# A nanobody against a Rhodocyclales Hpt domain

The target, an Hpt domain-containing protein from Rhodocyclales: MPREPAPAPIESAVHFDPAALRHDLFDSTTALFNVLHTVHPWLADIRGQLRGAVDAGDTASIATICHKLRGGLAQLRASAAVDLVRQLEAACKADLNATLASDNSELLELEAELEALSAELAQFLALR

The starting nanobody: EVQLVESGGGLVQAGGSLRLSCVASGITIDDSLLAWYRQPPGNERDWVATIYSDYIHYADSVKGRFTVSRDNAKNTLYLQMNSLEPEDTATYYCWDFFDGIWGQGTLVTVSS

The site is largely helical. Target residues L21, L25, V35, V39 and L76 form a hydrophobic patch, with the loop residue F26 to one side and T38, W42, D45 and K68 to the other. The nanobody meets it with all three CDRs and part of its framework. Numbering is sequential along each chain and follows no antibody scheme. All structures and binding outcomes here are computed, not measured.

## CDR3 and the hydrophobic patch

Round 1 introduces F97A, and the result is expected to be a much weaker binder than the starting design. The CDR3 phenylalanine lies against target L21, V35, V39, G72, Q75 and L76. With alanine there, the complex cannot be modelled reliably, which suggests that the ring helps anchor the nanobody.

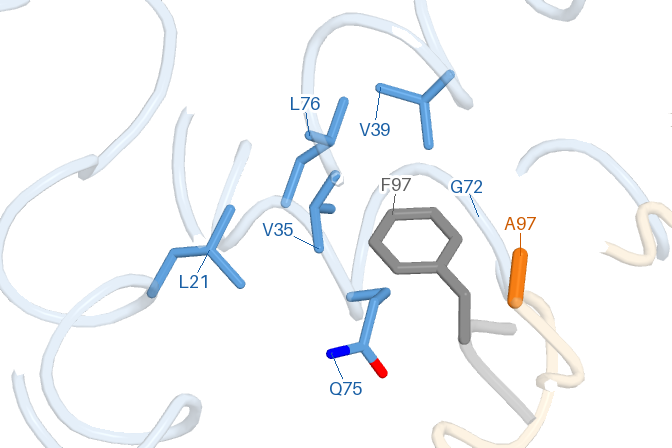
F97A beside target L21, V35, V39 and L76, with the old side chain gray, the new one orange and target residues blue. Only one of the repeated predictions is pictured each time, with dashes for its possible hydrogen bonds; the text counts only contacts that most of the models share.

In round 2, G100Y gives what is expected to be a weaker binder. Glycine only grazes target Q75, whereas tyrosine rests against both Q75 and D24. The added contact does not explain the loss, though the loop may miss glycine's backbone freedom.

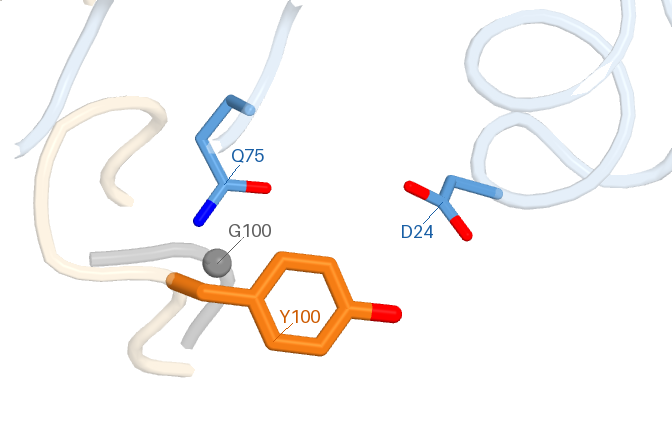
G100Y with target D24 and Q75.

The F97W variant of round 3 is also expected to bind more weakly. Tryptophan touches the same target residues as phenylalanine, so its larger ring finds no new partner and may fit the space less comfortably.

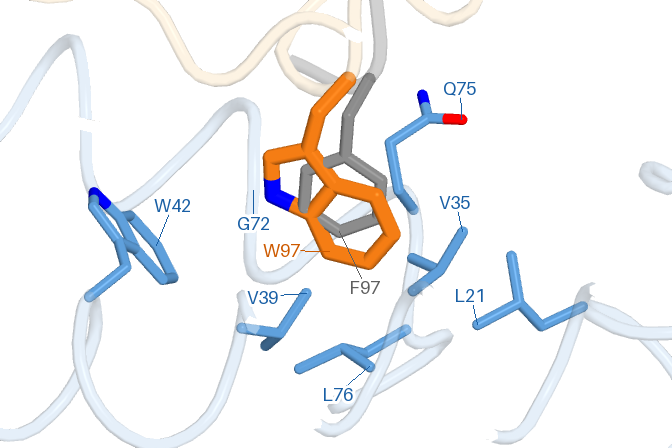
F97W among target L21, V35, V39, W42 and L76.

## The flanks of the patch

Round 4 makes T50R+Y55P in CDR2, and a weaker binder is expected. Threonine lies against target T38; arginine contacts both T38 and N34, hydrogen bonding to the former and to the backbone of the latter. Proline, however, gives up the tyrosine's contact with target P41. The new bonds bring no net gain, and either mutation could be responsible.

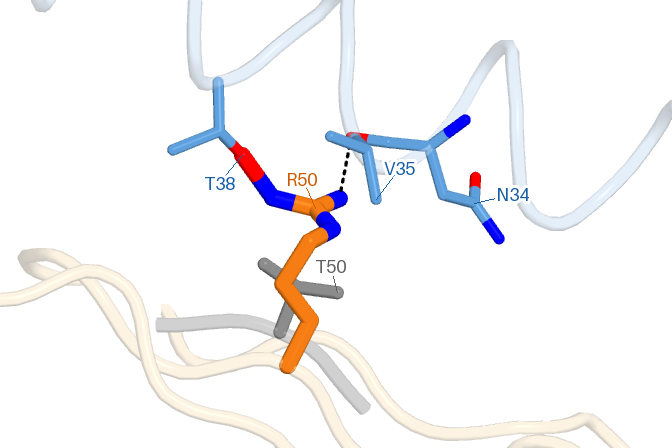
T50R with target N34, V35 and T38.

With S32L+G100R, round 5 is expected to yield a weaker binder. Leucine loses serine's faint contact with target K68. Arginine forms a salt bridge with target D24 and a hydrogen bond with Q75, but also approaches the like-charged R77, while binder F97 loses touch with target G72. Repulsion or disturbed packing may outweigh the salt bridge.

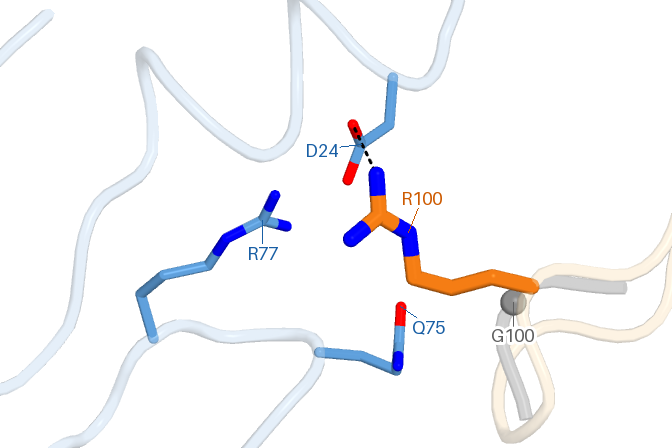
G100R with target D24, Q75 and R77.

## The patch and its polar rim

Round 6 tests F97Q, which is expected to be a far weaker binder. As with alanine, no dependable complex emerges. A polar amide is probably a poor substitute for a ring among the target's leucines and valines.

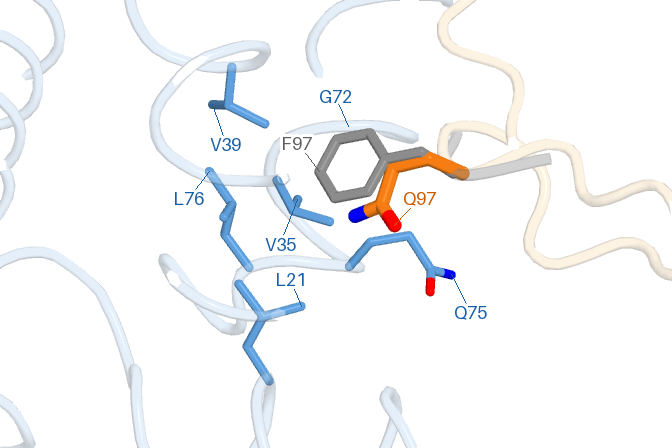
F97Q with target L21, V35, V39, Q75 and L76.

F97K, in round 7, is expected to bind about as well as the current lead, still the starting design. The nanobody shifts, and lysine makes a salt bridge with target D24, hydrogen bonds to Q75 and touches L25. Binder L33 trades target T38 and V39 for V35, Y52 gains a hydrogen bond to the backbone of target G72, and D31 loses its salt bridge with target K68. Lysine seems to compensate through a different arrangement, and it is not kept.

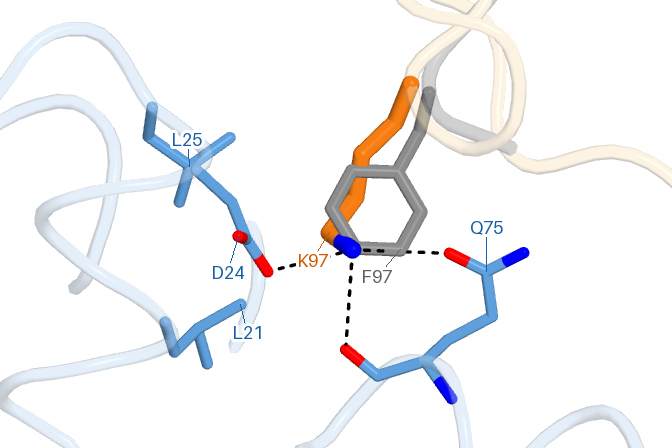
F97K with target L21, D24, L25 and Q75, the old binder laid onto the new pose.

## CDR1, CDR2 and the surface around target W42

Round 8 brings D30S, with essentially no change in expected binding. Neither side chain at this CDR1 position makes lasting contact with the target, which probably explains why the charge is dispensable. The lead keeps aspartate.

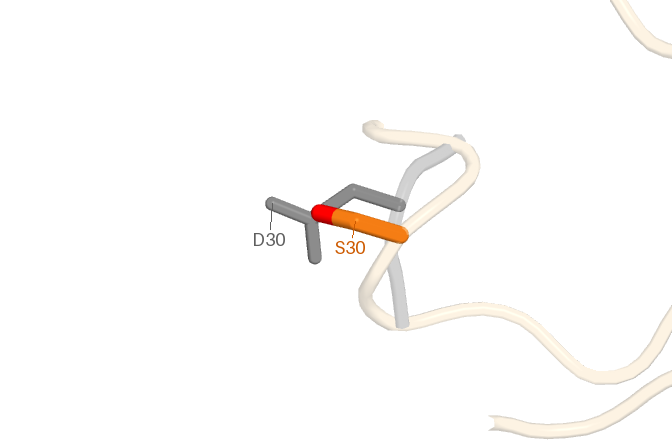
D30S, with no target residue near enough to draw.

Round 9 combines Y52F+W95E, and the design is expected to be a much weaker binder. In the lead, Y52 lies against target T38 and W42 and hydrogen bonds to D45, while W95 covers target L25 and V35. The pair removes the bonding hydroxyl and puts a charge where a ring met hydrophobic surface. The resulting model is too uncertain to read, and the two effects cannot be separated.

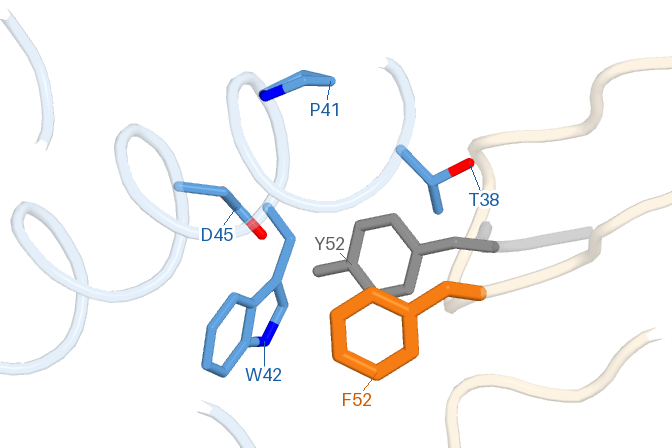
Y52F with target T38, P41, W42 and D45.

A far weaker binder is also expected from Y52K+F98W in round 10. Lysine keeps target W42 but loses T38 and the bond to D45, despite its complementary charge. F98 had rested on target W42, K68 and G72, whereas tryptophan merely brushes G71 and Q75. Binder L33 also loses target V39, so packing thins on several sides at once.

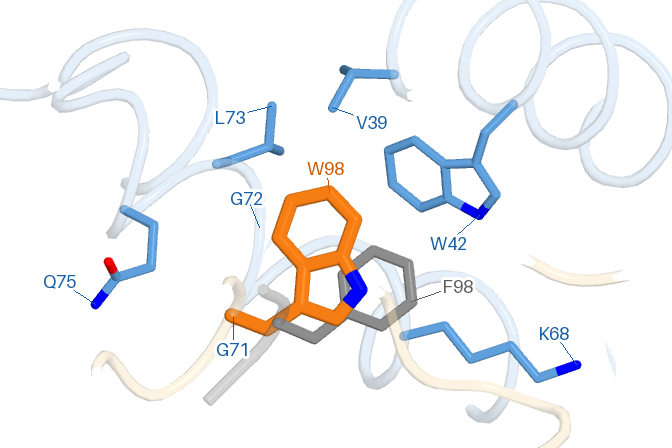
F98W with target W42, K68, G71, G72 and Q75.

## Polar partners at the edges

The mutation in round 11 is G100E, expected to make a weaker binder. Glutamate contacts target Q75 but sits near the like-charged D24, and a new contact between binder H57 and target H37 does not compensate. Repulsion may contribute, but neutral and positive replacements have also accompanied losses, so charge is unlikely to be the whole explanation.

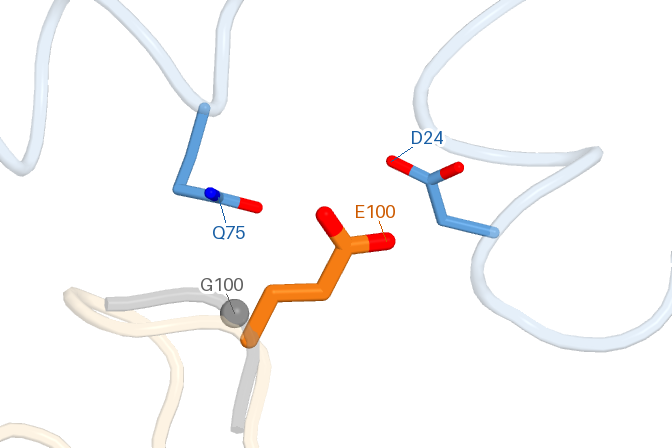
G100E with target D24 and Q75.

Round 12 makes Y52Q alone, and weaker binding is expected. Glutamine still touches target T38 and W42 but does not hydrogen bond to D45. Binder L33 loses target V39, while F98 gains target G71. Tyrosine's advantage probably lies in combining a broad ring with a hydroxyl that reaches the carboxylate.

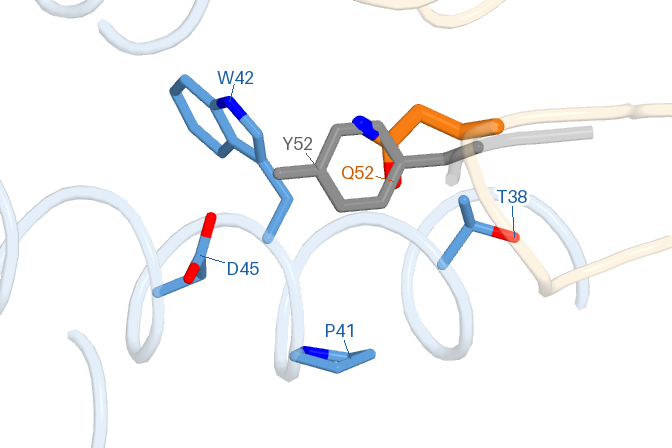
Y52Q with target T38, P41, W42 and D45.

In round 13, D31Y+S32G is expected to be a weaker binder. Tyrosine stays against target K68 but forfeits aspartate's salt bridge and backbone hydrogen bond, and glycine loses serine's light touch on the same lysine. Binder L33 gains target W42. The lost polar bonds are a plausible cause, although glycine may also loosen CDR1.

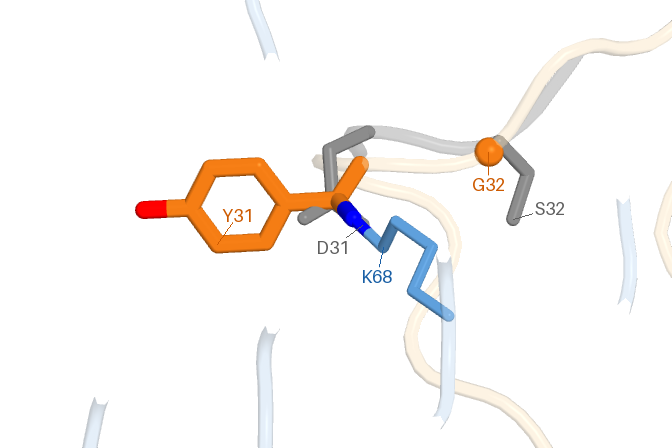
D31Y+S32G with target K68.

## Along the target helix from N34 to W42

Round 14 introduces L33I, which is expected to be a stronger binder and becomes the current lead. Isoleucine retains leucine's contacts with target T38 and V39 and adds W42. Elsewhere, binder W47 gains target T30 and H57 gains target H37. The isomers differ only in branching, so a better shape match along this helix is the likely reason.

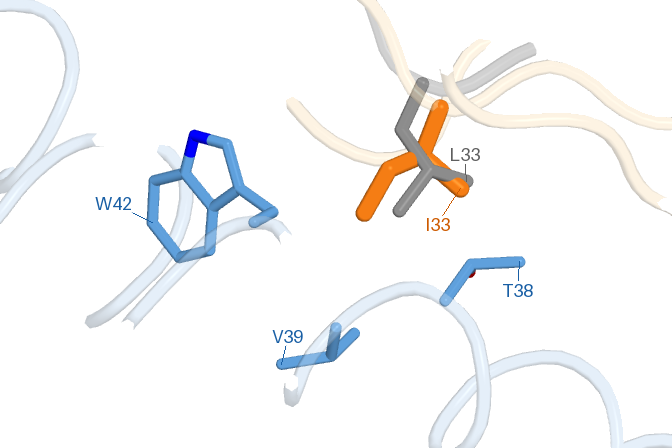
L33I with target T38, V39 and W42.

Added to that lead in round 15, H57Y+F98I is expected to give a stronger binder, and both mutations are carried forward. Histidine touched only target H37, while tyrosine spans N34, H37 and T38. F98 contacted target W42 and G72 in the preceding lead; isoleucine keeps these and adds K68 and G71. Glycines leave a helix surface open to close approach, which may suit a compact branched side chain. Neither mutation can take sole credit.

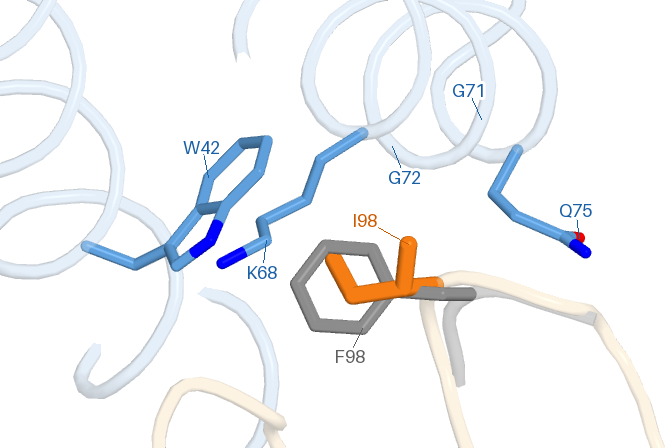
F98I with target W42, K68, G71, G72 and Q75.

## The outer positions of the loops

Round 16 pairs Y55N+G100F, and the design is expected to be about as strong a binder as the current lead. Asparagine exchanges tyrosine's packing against target P41 for glancing contacts with T38 and P41. Phenylalanine settles against target D24 and Q75, and binder I98 gains a backbone hydrogen bond to Q75. The effects may cancel or both be small. Neither mutation is kept, but glycine is evidently replaceable in this setting.

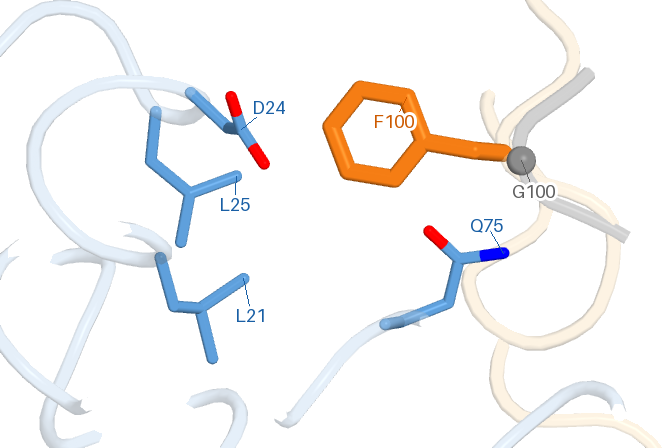
G100F with target L21, D24, L25 and Q75.

For Y57F in round 17, expected binding is virtually unchanged. Phenylalanine covers target N34, H37 and T38 just as tyrosine does, suggesting that the hydroxyl contributes little here. Tyrosine stays in the lead.

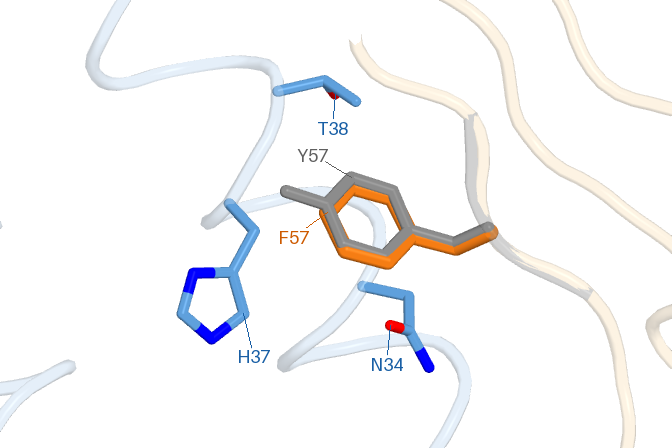
Y57F with target N34, H37 and T38.

D99Q, in round 18, is expected to make neither a stronger nor a weaker binder. Both side chains only skim target Q75, so the charge appears to matter little. Aspartate is retained.

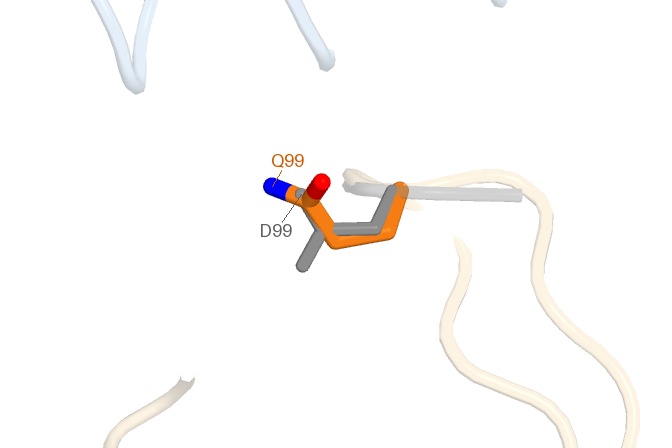
D99Q, with no target residue near enough to draw.

Round 19 makes S32Y, and this design is expected to be a stronger binder, becoming the current lead. Serine has no stable target contact in the preceding lead, whereas tyrosine lies against target K68. Binder T50 gains target V35, and F97 loses target G72. A flat ring can cover a lysine's hydrocarbon stem while leaving its charge free for binder D31. This may be the benefit, since neither leucine nor glycine at position 32 held that contact in the earlier pairs.

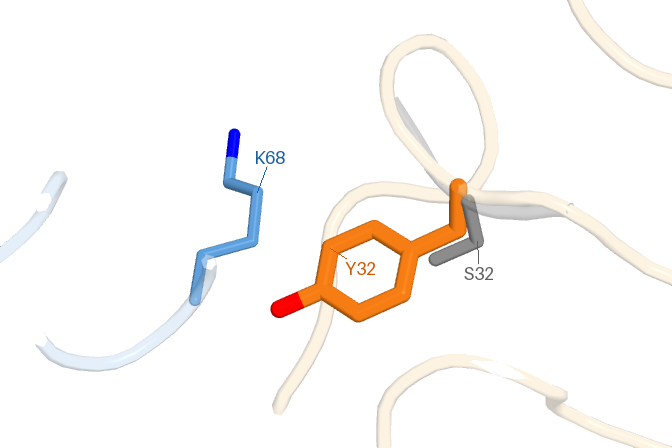
S32Y with target K68.

## What the target asks of a binder

The best design carries S32Y+L33I+H57Y+F98I. It is expected to be a much stronger binder than the starting nanobody, and its interface is modelled with confidence.

Its sequence: EVQLVESGGGLVQAGGSLRLSCVASGITIDDYILAWYRQPPGNERDWVATIYSDYIYYADSVKGRFTVSRDNAKNTLYLQMNSLEPEDTATYYCWDFIDGIWGQGTLVTVSS

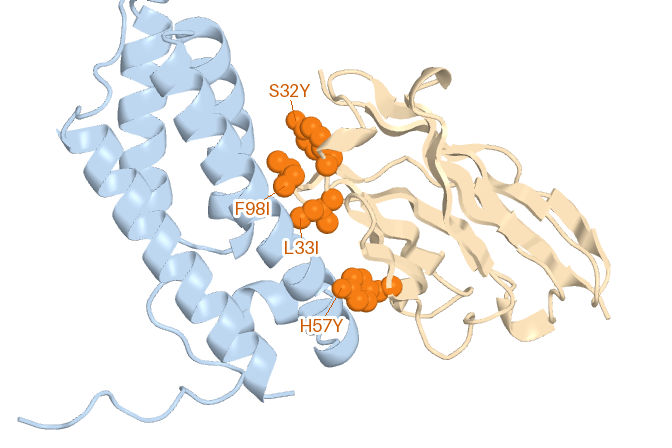
The final complex, with the target pale blue, the binder pale orange and side chains that differ from the start as orange spheres.

The predictions favor a hydrophobic center, with binder F97 in the patch formed by target L21, V35, V39 and L76, and binder W95 over target L25 and V35. Around target W42 they favor branched aliphatic side chains: isoleucine at binder position 33 and, on the evidence of a paired change, at 98. Either tyrosine or phenylalanine suits position 57, along target N34, H37 and T38. Framework residues Y37, R45 and W102 flank target F26 and W47 meets target T30, A31 and N34, though none of these is tested.

At the edges, the predictions favor binder Y52 bonded to target D45, and binder D31 and Y32 meeting target K68 with a negative charge and a ring. Positions 30 and 99 tolerate the neutral replacements tried.

They disfavor alanine, glutamine or tryptophan at position 97, where lysine breaks even only in a shifted pose, and glutamine at 52. Glutamate or tryptophan at 95 and 98, respectively, are suspect from paired changes. No replacement for G100 brings a predicted gain, even with a new salt bridge. Across this site, the modelled gains accompany closer packing that leaves the pairings with target D45 and K68 in place.